# Reshaping a nanobody against the toxin RelE

The target is the addiction module toxin RelE from the Microgenomates group: MYKLIFYRTSRGEEPVSKYLKTLDIKVRVKFYKLLTLLENLGPSLKRPYADLLKNKIYELRIKHGSNQYRTLYFFFERDYIVITHGFTKKTSRVLEAEIKRAEVYREDFQKQIIKGEKYGSKKI

The starting nanobody, numbered sequentially along its chain: QVQLQESGGGLVQAGGSLRLSCAASGNTSGFDVVGWYRQAPGKEREFVAAIRYSGTTYYADSVKGRFTISRDNAKNTVYLQMNSLKPEDTAVYYCASLLTGYWGQGTQVTVSS

Modelled complex:
């Protein structure tokens, strides 16, 4: 069983939590169910629910109506999964910028850990 | 929960060596990123060294070249080899699980001149 961490900025904000609050309740419920599945399966979670993008950045995938919703994540150490942020996919160009954002968040997370910042696993 | 126990502290003359141990029990997945910190009386706690599960290490500038952090993953134990000790190294040394925020009780290191 894996442990989920929501990345926090230096100001203490969780980008993924802010994103999830913007979603329709039906989509948000699908995301929480998918996060639970990710917690249980980790790297075994595959298409159509999850996929490897680039530079070991992964995506969780939800389609609802005409929209495609994403949260990005990466693996840390043996059994941690760090959720960086989410977005609603419009075009492939937006996806590339979001991957770069996740990479920036990953670097910041790693620096925070060495500084002794506390993170607890999220319970879904 | 991970539980951490430090050992190996003591009294040593300047220039001497000590080896500290941090043994983990319970849910040891929280032991993947471990740090050593120290606190001298009347001073703020300071970072000494850290190690990832992979063996990647990090050191404070004040201890580079004198201290070596290592781990034995089979024993769920992290070590701090402290060489060329100085009176300024006198402190209570704590190990910490950096992913969970759990800390050991500390072990006293006293370096006499």
């Amino acid at each position: 069983m894996y442990k989920l961490i929501f990345y926090r900025t230096s100001r203490g904000e969780e980008p993924v939590s802010k994103y999830l609050k913007t979603l329709d309740i039906k989509v948000r419920v699908k995301f929480y169910k998918l996060l639970t599945l990710l917690e249980n399966l980790g790297p075994s979670l595959k298409r159509p629910y999850a996929d490897l993008l680039k530079n070991k950045i992964y995506e969780l995938r939800i389609k609802h109506g005409s929209n495609q919703y994403r949260t990005l994540y990466f693996f840390f150490e043996r059994d941690y999964i760090v959720i960086t942020h989410g977005f609603t996919k419009k075009t492939s160009r937006v996806l590339e910028a979001e991957i770069k954002r996740a990479e920036v968040y990953r670097e910041d997370f790693q620096k925070q850990i060495i500084k002794g910042e506390k993170y607890g696993s999220k319970k879904i | 929960q991970v539980q951490l126990q430090e050992s190996g502290g003591g009294l040593v003359q300047a220039g001497g060596s000590l080896r500290l141990s941090c043994a983990a029990s319970g849910n040891t997945s929280g032991f993947d990123v471990v740090g050593w910190y120290r606190q001298a009386p009347g001073k703020e706690r300071e970072f000494v060294a850290a190690i990832r599960y992979s063996g990647t290490t990090y050191y404070a500038d004040s201890v580079k070249g004198r201290f070596t952090i290592s781990r034995d993953n089979a024993k769920n134990t992290v070590y701090l080899q402290m060489n060329s000790l100085k009176p300024e190294d006198t402190a209570v040394y704590y190990c910490a699980s950096l992913l969970t925020g759990y800390w050991g009780q500390g072990t006293q290191v006293t370096v006499s001149s």

None of these binders has been made or tested, so every structure and binding effect here is a computed prediction.

## A50D

The binder's Ala50, in CDR2, rests against Ile114 on a target helix. The model says A50D greatly weakens the interface, and it cannot place the variant reliably. A carboxylate beside an isoleucine would probably shed water without gaining a polar partner. The starting design remains the baseline, the best design so far.

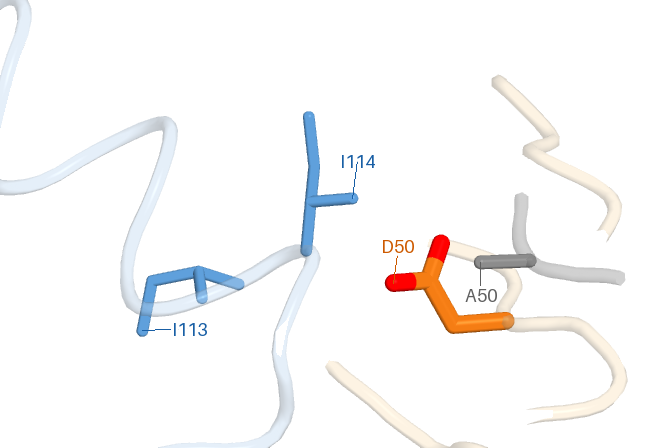
A50D beside the target's Ile113 and Ile114, with the old side chain gray, the new one orange and target residues blue. Only one of the repeated predictions is pictured each time, with dashes for its possible hydrogen bonds; the description keeps to bonds found in a majority of the models.

## S29T + D32Q + L99S

In CDR1, Ser29 hydrogen-bonds to the target's Lys3, while Asp32 forms a salt bridge with its Arg78, close to the like charges of Glu77 and Asp79. In CDR3, Leu99 sits against the target's Phe76, Tyr80 and Ile113.

This combination is predicted to worsen binding severely and is dropped. No trustworthy complex emerges. Putting a small, polar serine against a hydrophobic patch is a plausible cause, but the effects cannot be separated.

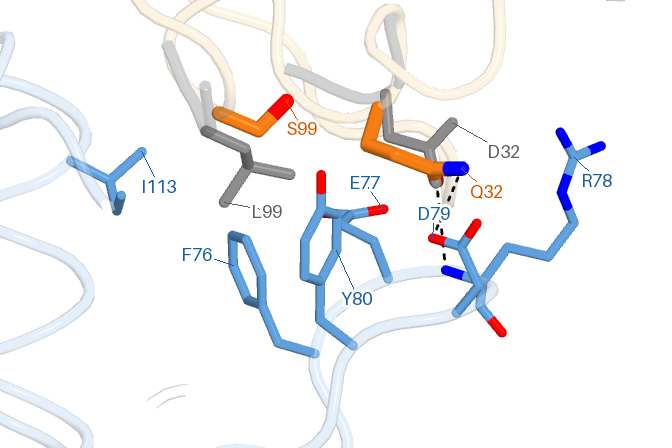
D32Q and L99S with the target's Phe76, Glu77, Arg78, Asp79, Tyr80 and Ile113.

## T100I

Thr100 in CDR3 only grazes the target's Tyr80 and Tyr119. What T100I does to predicted binding is essentially nothing, so threonine stays.

Isoleucine brushes the same tyrosines and Lys118, and the binder's Leu99 gains a backbone hydrogen bond with Tyr119. The side chain seems too peripheral for extra hydrophobicity to pay.

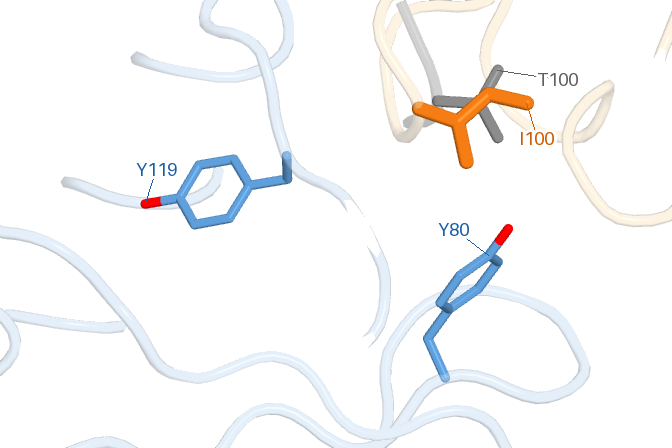
T100I near the target's Tyr80 and Tyr119.

## S29F

This substitution replaces the binder hydroxyl that bonds to the target's Lys3. With S29F, the nanobody is expected to bind about as well as before, and the baseline holds.

Phe29 lies against the target's Lys3 and Asp79, and its backbone hydrogen-bonds to Tyr80. These contacts may simply offset the lost bond.

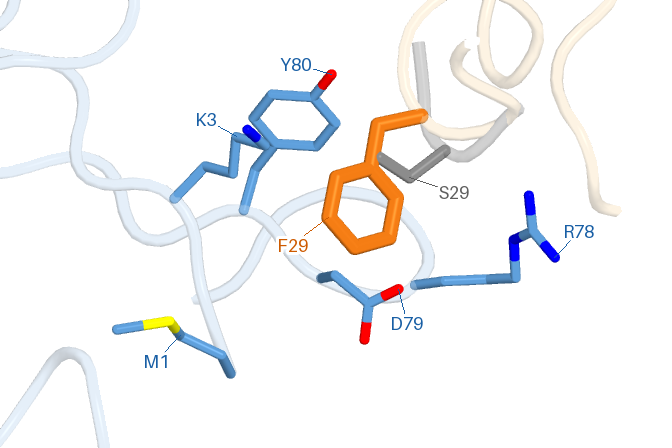
S29F among the target's Lys3, Arg78, Asp79 and Tyr80.

## D32T

The binder's Asp32 has mixed company in the target loop, attracted by Arg78 and repelled by Glu77 and Asp79. Modelled engagement persists essentially unchanged with D32T, which is not kept.

Thr32 still touches Glu77, and the backbones of the binder's Thr28 and Leu99 gain hydrogen bonds to the target's Arg78 and Tyr119, respectively. Removing the charge takes away attraction and repulsion together, which may roughly cancel.

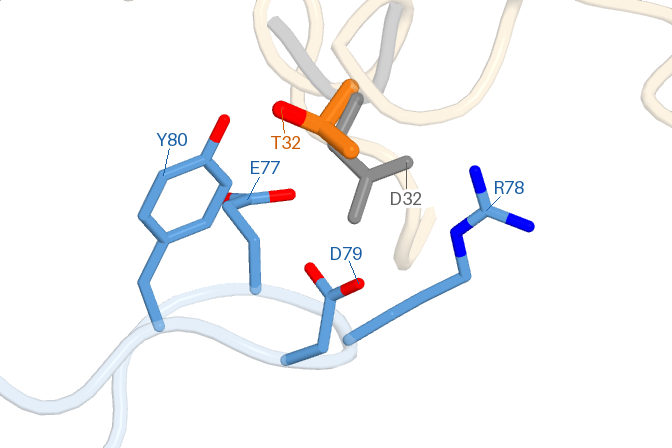
D32T facing the target's Glu77, Arg78, Asp79 and Tyr80.

## Y53I + L98Y + L99M

Tyr53 in CDR2 leans on and hydrogen-bonds to the target's Arg78, while its backbone bonds to Glu77. In CDR3, Leu98 contacts the target's Ile113 and Ile114, and Leu99 covers the patch around Phe76.

The model says these substitutions sharply weaken the interface, so they are discarded. It finds no convincing arrangement. Reshaping both leucines could spoil the hydrophobic fit, though the change at 53 may contribute.

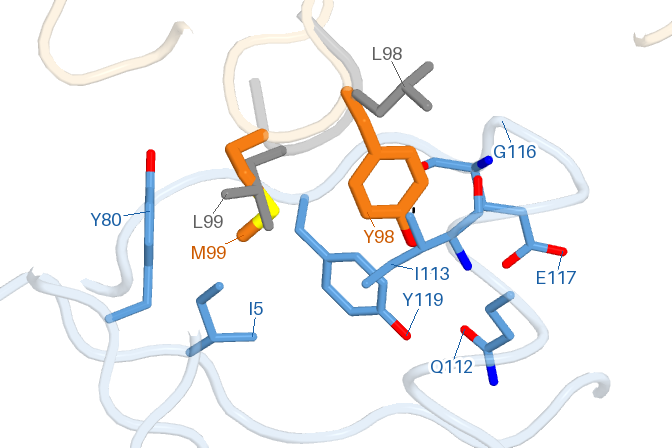
L98Y and L99M near the target's Ile5, Tyr80, Ile113 and Tyr119.

## D32W

Here the binder's Asp32, salt-bridged to the target's Arg78, gives way to a large aromatic. D32W tends to leave predicted binding alone, and aspartate stays.

Trp32 spreads across the target from Glu77 to Tyr80 and hydrogen-bonds to Asp79, while the binder's Leu99 gains contact and a backbone bond with Tyr119. Since threonine and tryptophan fare alike, position 32 appears tolerant, with little reward for extra contact.

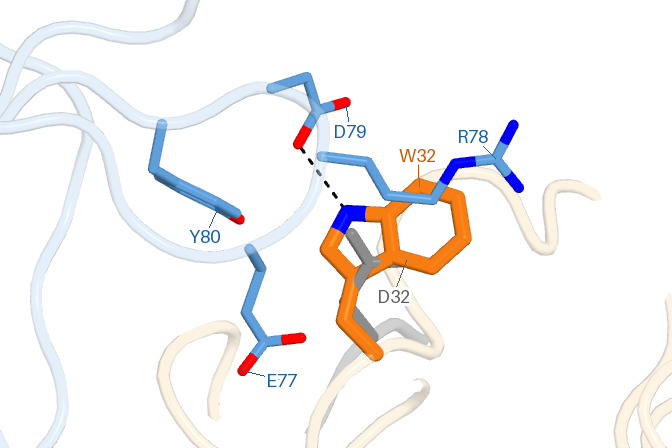
D32W along the target's Glu77, Arg78, Asp79 and Tyr80.

## G30L

Gly30 in CDR1 makes only glancing contact with the target's Tyr80. What G30L does to predicted binding is improve it greatly, and this variant becomes the baseline.

Leu30 itself just skims the target's Lys3 and Tyr80, too little to explain the gain. Elsewhere, the binder's Leu99 now reaches the target's Ile5 and Phe109, and the backbone of its Thr28 bonds to Arg78. Replacing a flexible glycine may settle CDR1 and help the neighboring CDR3 seat more deeply.

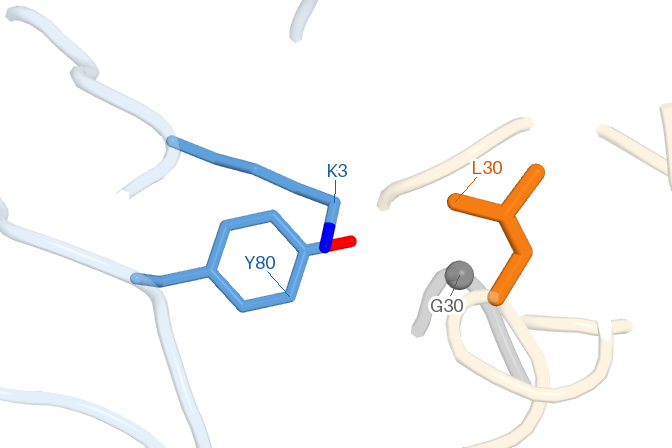
G30L next to the target's Lys3 and Tyr80.

## A50Y + Y53W + Y58R

All three positions lie in CDR2. Ala50 now brushes the target's Ile114, Tyr58 rests on it, and Tyr53 lies against Arg78 with a backbone bond to Glu77.

The binder ends up binding far worse in the prediction, and the baseline stands. The complex is too uncertain to inspect. Bulk at 50 or charge at 58 could suit Ile114 poorly, but neither is tested alone here.

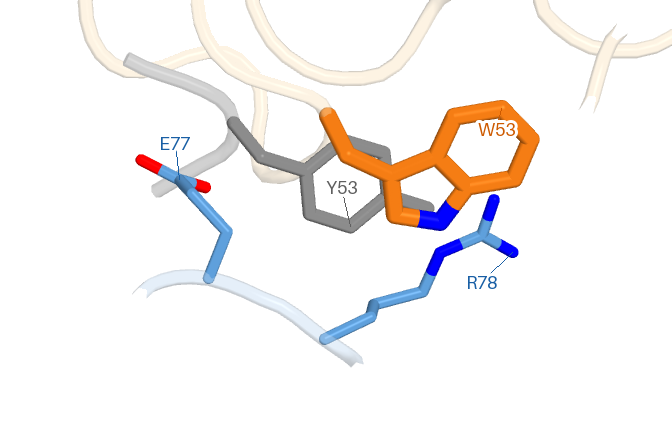
Y53W by the target's Glu77 and Arg78.

## Y58G

This substitution removes the binder ring that rests on the target's Ile114. Computed engagement stays about the same with Y58G, so the baseline is unchanged.

Gly58 hardly reaches Ile114, and other contacts rearrange. The binder's framework residue Tyr37 moves its hydrogen bond from the backbone of Ile114 to that of Gly116 and meets Lys118. In CDR1, Ser29 bonds to the target's Asp79, while Thr28 lets go of Arg78. The ring looks dispensable, perhaps because this shift compensates.

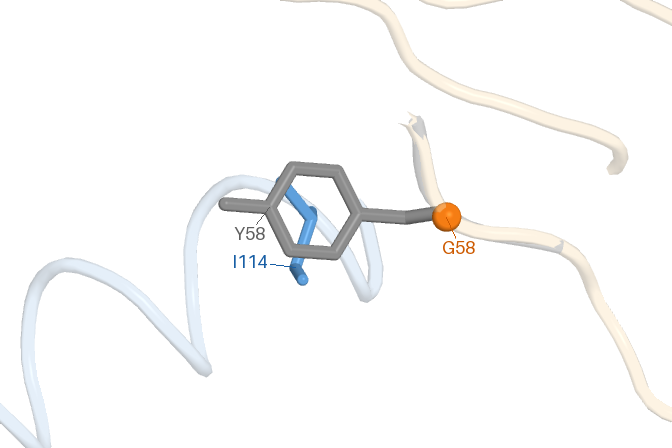
Y58G near the target's Ile114, with the old binder laid onto the new pose.

## S29N + R52L + L98Y

Ser29 now lightly touches the target's Lys3 and Arg78. Arg52 in CDR2 lies against the target's Phe76 and salt-bridges to Glu77, and Leu98 contacts Ile113.

The model says this set drastically weakens the interface, and it is left behind. No dependable binding geometry appears. Losing the salt bridge is one suspect, and tyrosine at 98, present in an earlier collapse, is another.

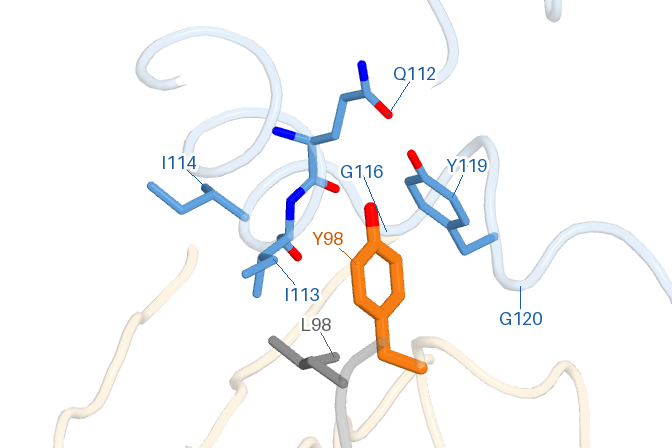
L98Y near the target's Ile113, Ile114, Gly116 and Tyr119.

## S29R + Y53L + Y58G

In the baseline, Ser29 skims the target's Lys3 and Arg78, Tyr53 contacts Arg78 and bonds through its backbone to Glu77, and Tyr58 covers Ile114. Together, these substitutions are predicted to improve binding, and all three enter the baseline.

Arg29 forms a salt bridge with the target's Asp79 and lies along Arg78 despite their like charges. Leu53 keeps contact with Arg78 but loses the bond to Glu77. The binder's Tyr37 shifts as it did with Y58G alone, and its framework Phe47 meets the target's Lys115. Because Y58G was neutral alone, the new salt bridge is an appealing explanation, though this variant does not isolate it.

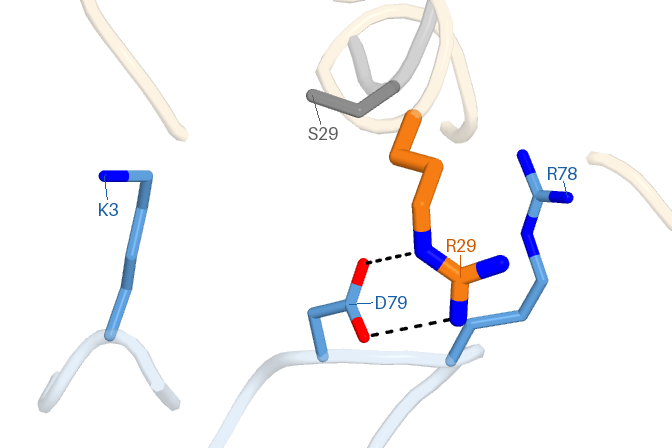
S29R with the target's Lys3, Arg78 and Asp79.

## R29Y

This substitution exchanges the binder arginine that pairs with the target's Asp79 for a neutral ring. What R29Y does to predicted binding is reduce it, so arginine stays.

Tyr29 settles against the target's Lys3 instead. New backbone bonds from the binder's Thr28 and Gly101, to Arg78 and Tyr119 respectively, do not make up the difference. With phenylalanine earlier doing no better than serine, this suggests position 29 profits more from charge pairing than from aromatic surface.

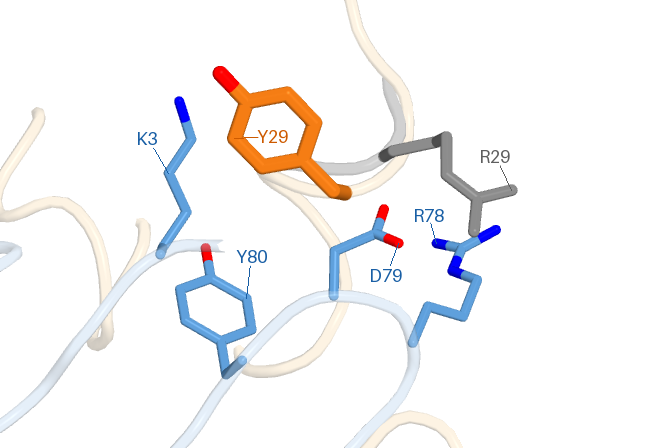
R29Y among the target's Lys3, Arg78, Asp79 and Tyr80.

## L30K + G58R + L98F

Leu30 now rests against the target's Lys3, and Gly58 grazes Ile114. Leu98 contacts the target's Gly116 and shares a backbone hydrogen bond with Tyr119.

The binder is expected to end up binding much worse, and the baseline holds. The model cannot settle on a complex. Lysine at 30 could repel Lys3, while arginine at 58 and an aromatic at 98 have both appeared in earlier collapses. Any of them could be responsible.

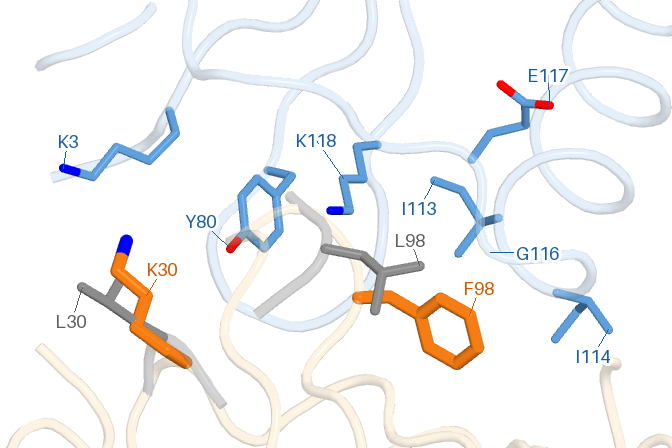
L98F and L30K near the target's Lys3, Tyr80, Ile113, Gly116 and Lys118.

## G101H

Gly101 in CDR3 has only fleeting contact with the target's Tyr119. Modelled engagement intensifies with G101H, which joins the baseline.

His101 lies against the target's Gly120, and the backbones of the binder's Ser97 and Thr100 gain hydrogen bonds to Lys118, although Tyr37 loses touch with that lysine. Replacing glycine may steady CDR3 alongside this target loop.

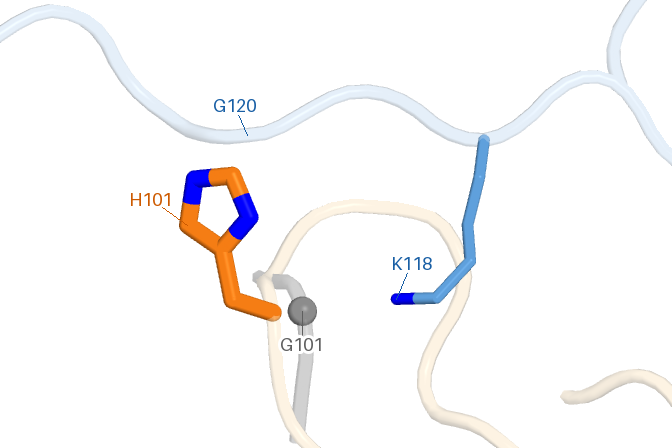
G101H beside the target's Lys118 and Gly120.

## A96L

Ala96, at the base of CDR3, just reaches the target's Lys118. The model says A96L weakens the interface, so alanine is retained.

Leu96 presses against Lys118, and the binder's His101 gains contact and a hydrogen bond with Tyr119. However, Ser97 and Thr100 lose their backbone bonds to Lys118, and Thr100 also loses its bond to Tyr119. The larger side chain probably nudges the lysine out of that network.

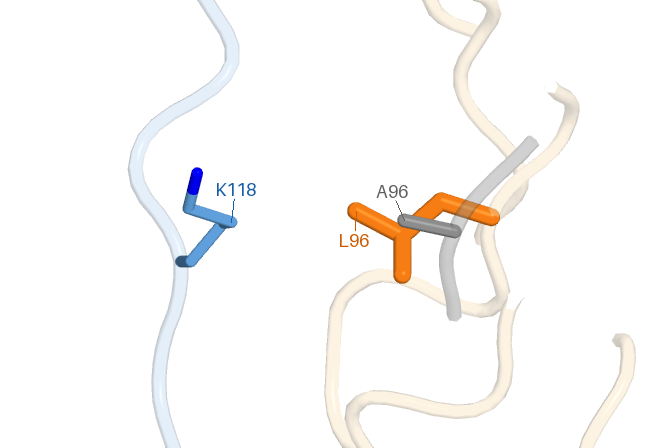
A96L against the target's Lys118.

## L99F

The binder's Leu99 nestles against the target's Ile5, Phe76 and Tyr80. L99F tends to worsen predicted binding and is not adopted.

Phe99 keeps those partners and adds the target's Phe109, Ile113 and Tyr119. Meanwhile, the binder's Asp32 loses its hydrogen bond to the Arg78 backbone, and Thr56 slips off Ile114. The ring may be large enough to disturb how the other loops sit, so broader local contact need not mean a better fit.

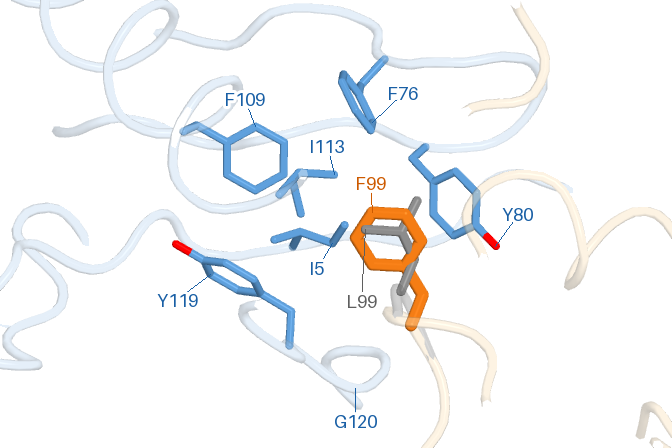
L99F surrounded by the target's Ile5, Phe76, Tyr80, Phe109, Ile113 and Tyr119.

## The resulting design

The best design carries S29R + G30L + Y53L + Y58G + G101H. It is predicted to bind far better than the starting nanobody, and its interface is modelled with confidence.

Its sequence is: QVQLQESGGGLVQAGGSLRLSCAASGNTRLFDVVGWYRQAPGKEREFVAAIRLSGTTGYADSVKGRFTISRDNAKNTVYLQMNSLKPEDTAVYYCASLLTHYWGQGTQVTVSS

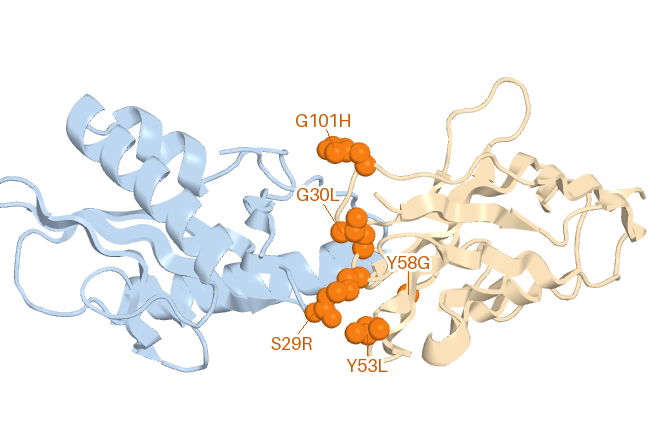
The final complex, with the target pale blue, the binder pale orange and side chains that differ from the start as orange spheres.

## What this target wants from a binder

The predictions favor moderately sized hydrophobic side chains against the target's nonpolar surface. The binder's Leu99 covers Ile5, Phe76 and Tyr80, Val33 meets Phe76 and Ile113, and Ala50 and Thr56 touch Ile114. Leucine in place of glycine at 30 gives the largest predicted gain from a single substitution, possibly by shaping CDR1.

At the target's charged loop, the favored design pairs its Arg29 with Asp79 and its Arg52 with Glu77, though Arg52 is never changed alone. Leu53 lies against Arg78. Position 32 is more forgiving, accepting aspartate, threonine or tryptophan, and position 58 can do without a side chain.

Along the target's Gly116 to Gly120, the predictions favor backbone hydrogen bonds from the binder's Ser97, Leu98 and Thr100, with histidine at 101 and a small residue at 96. The framework adds support through Tyr37, Phe47 and Trp103.

They argue against aspartate at 50, tyrosine in place of arginine at 29, and extra bulk at 96 or 99. Aromatics at 98 and arginine at 58 also warrant caution, although they appear only alongside other substitutions.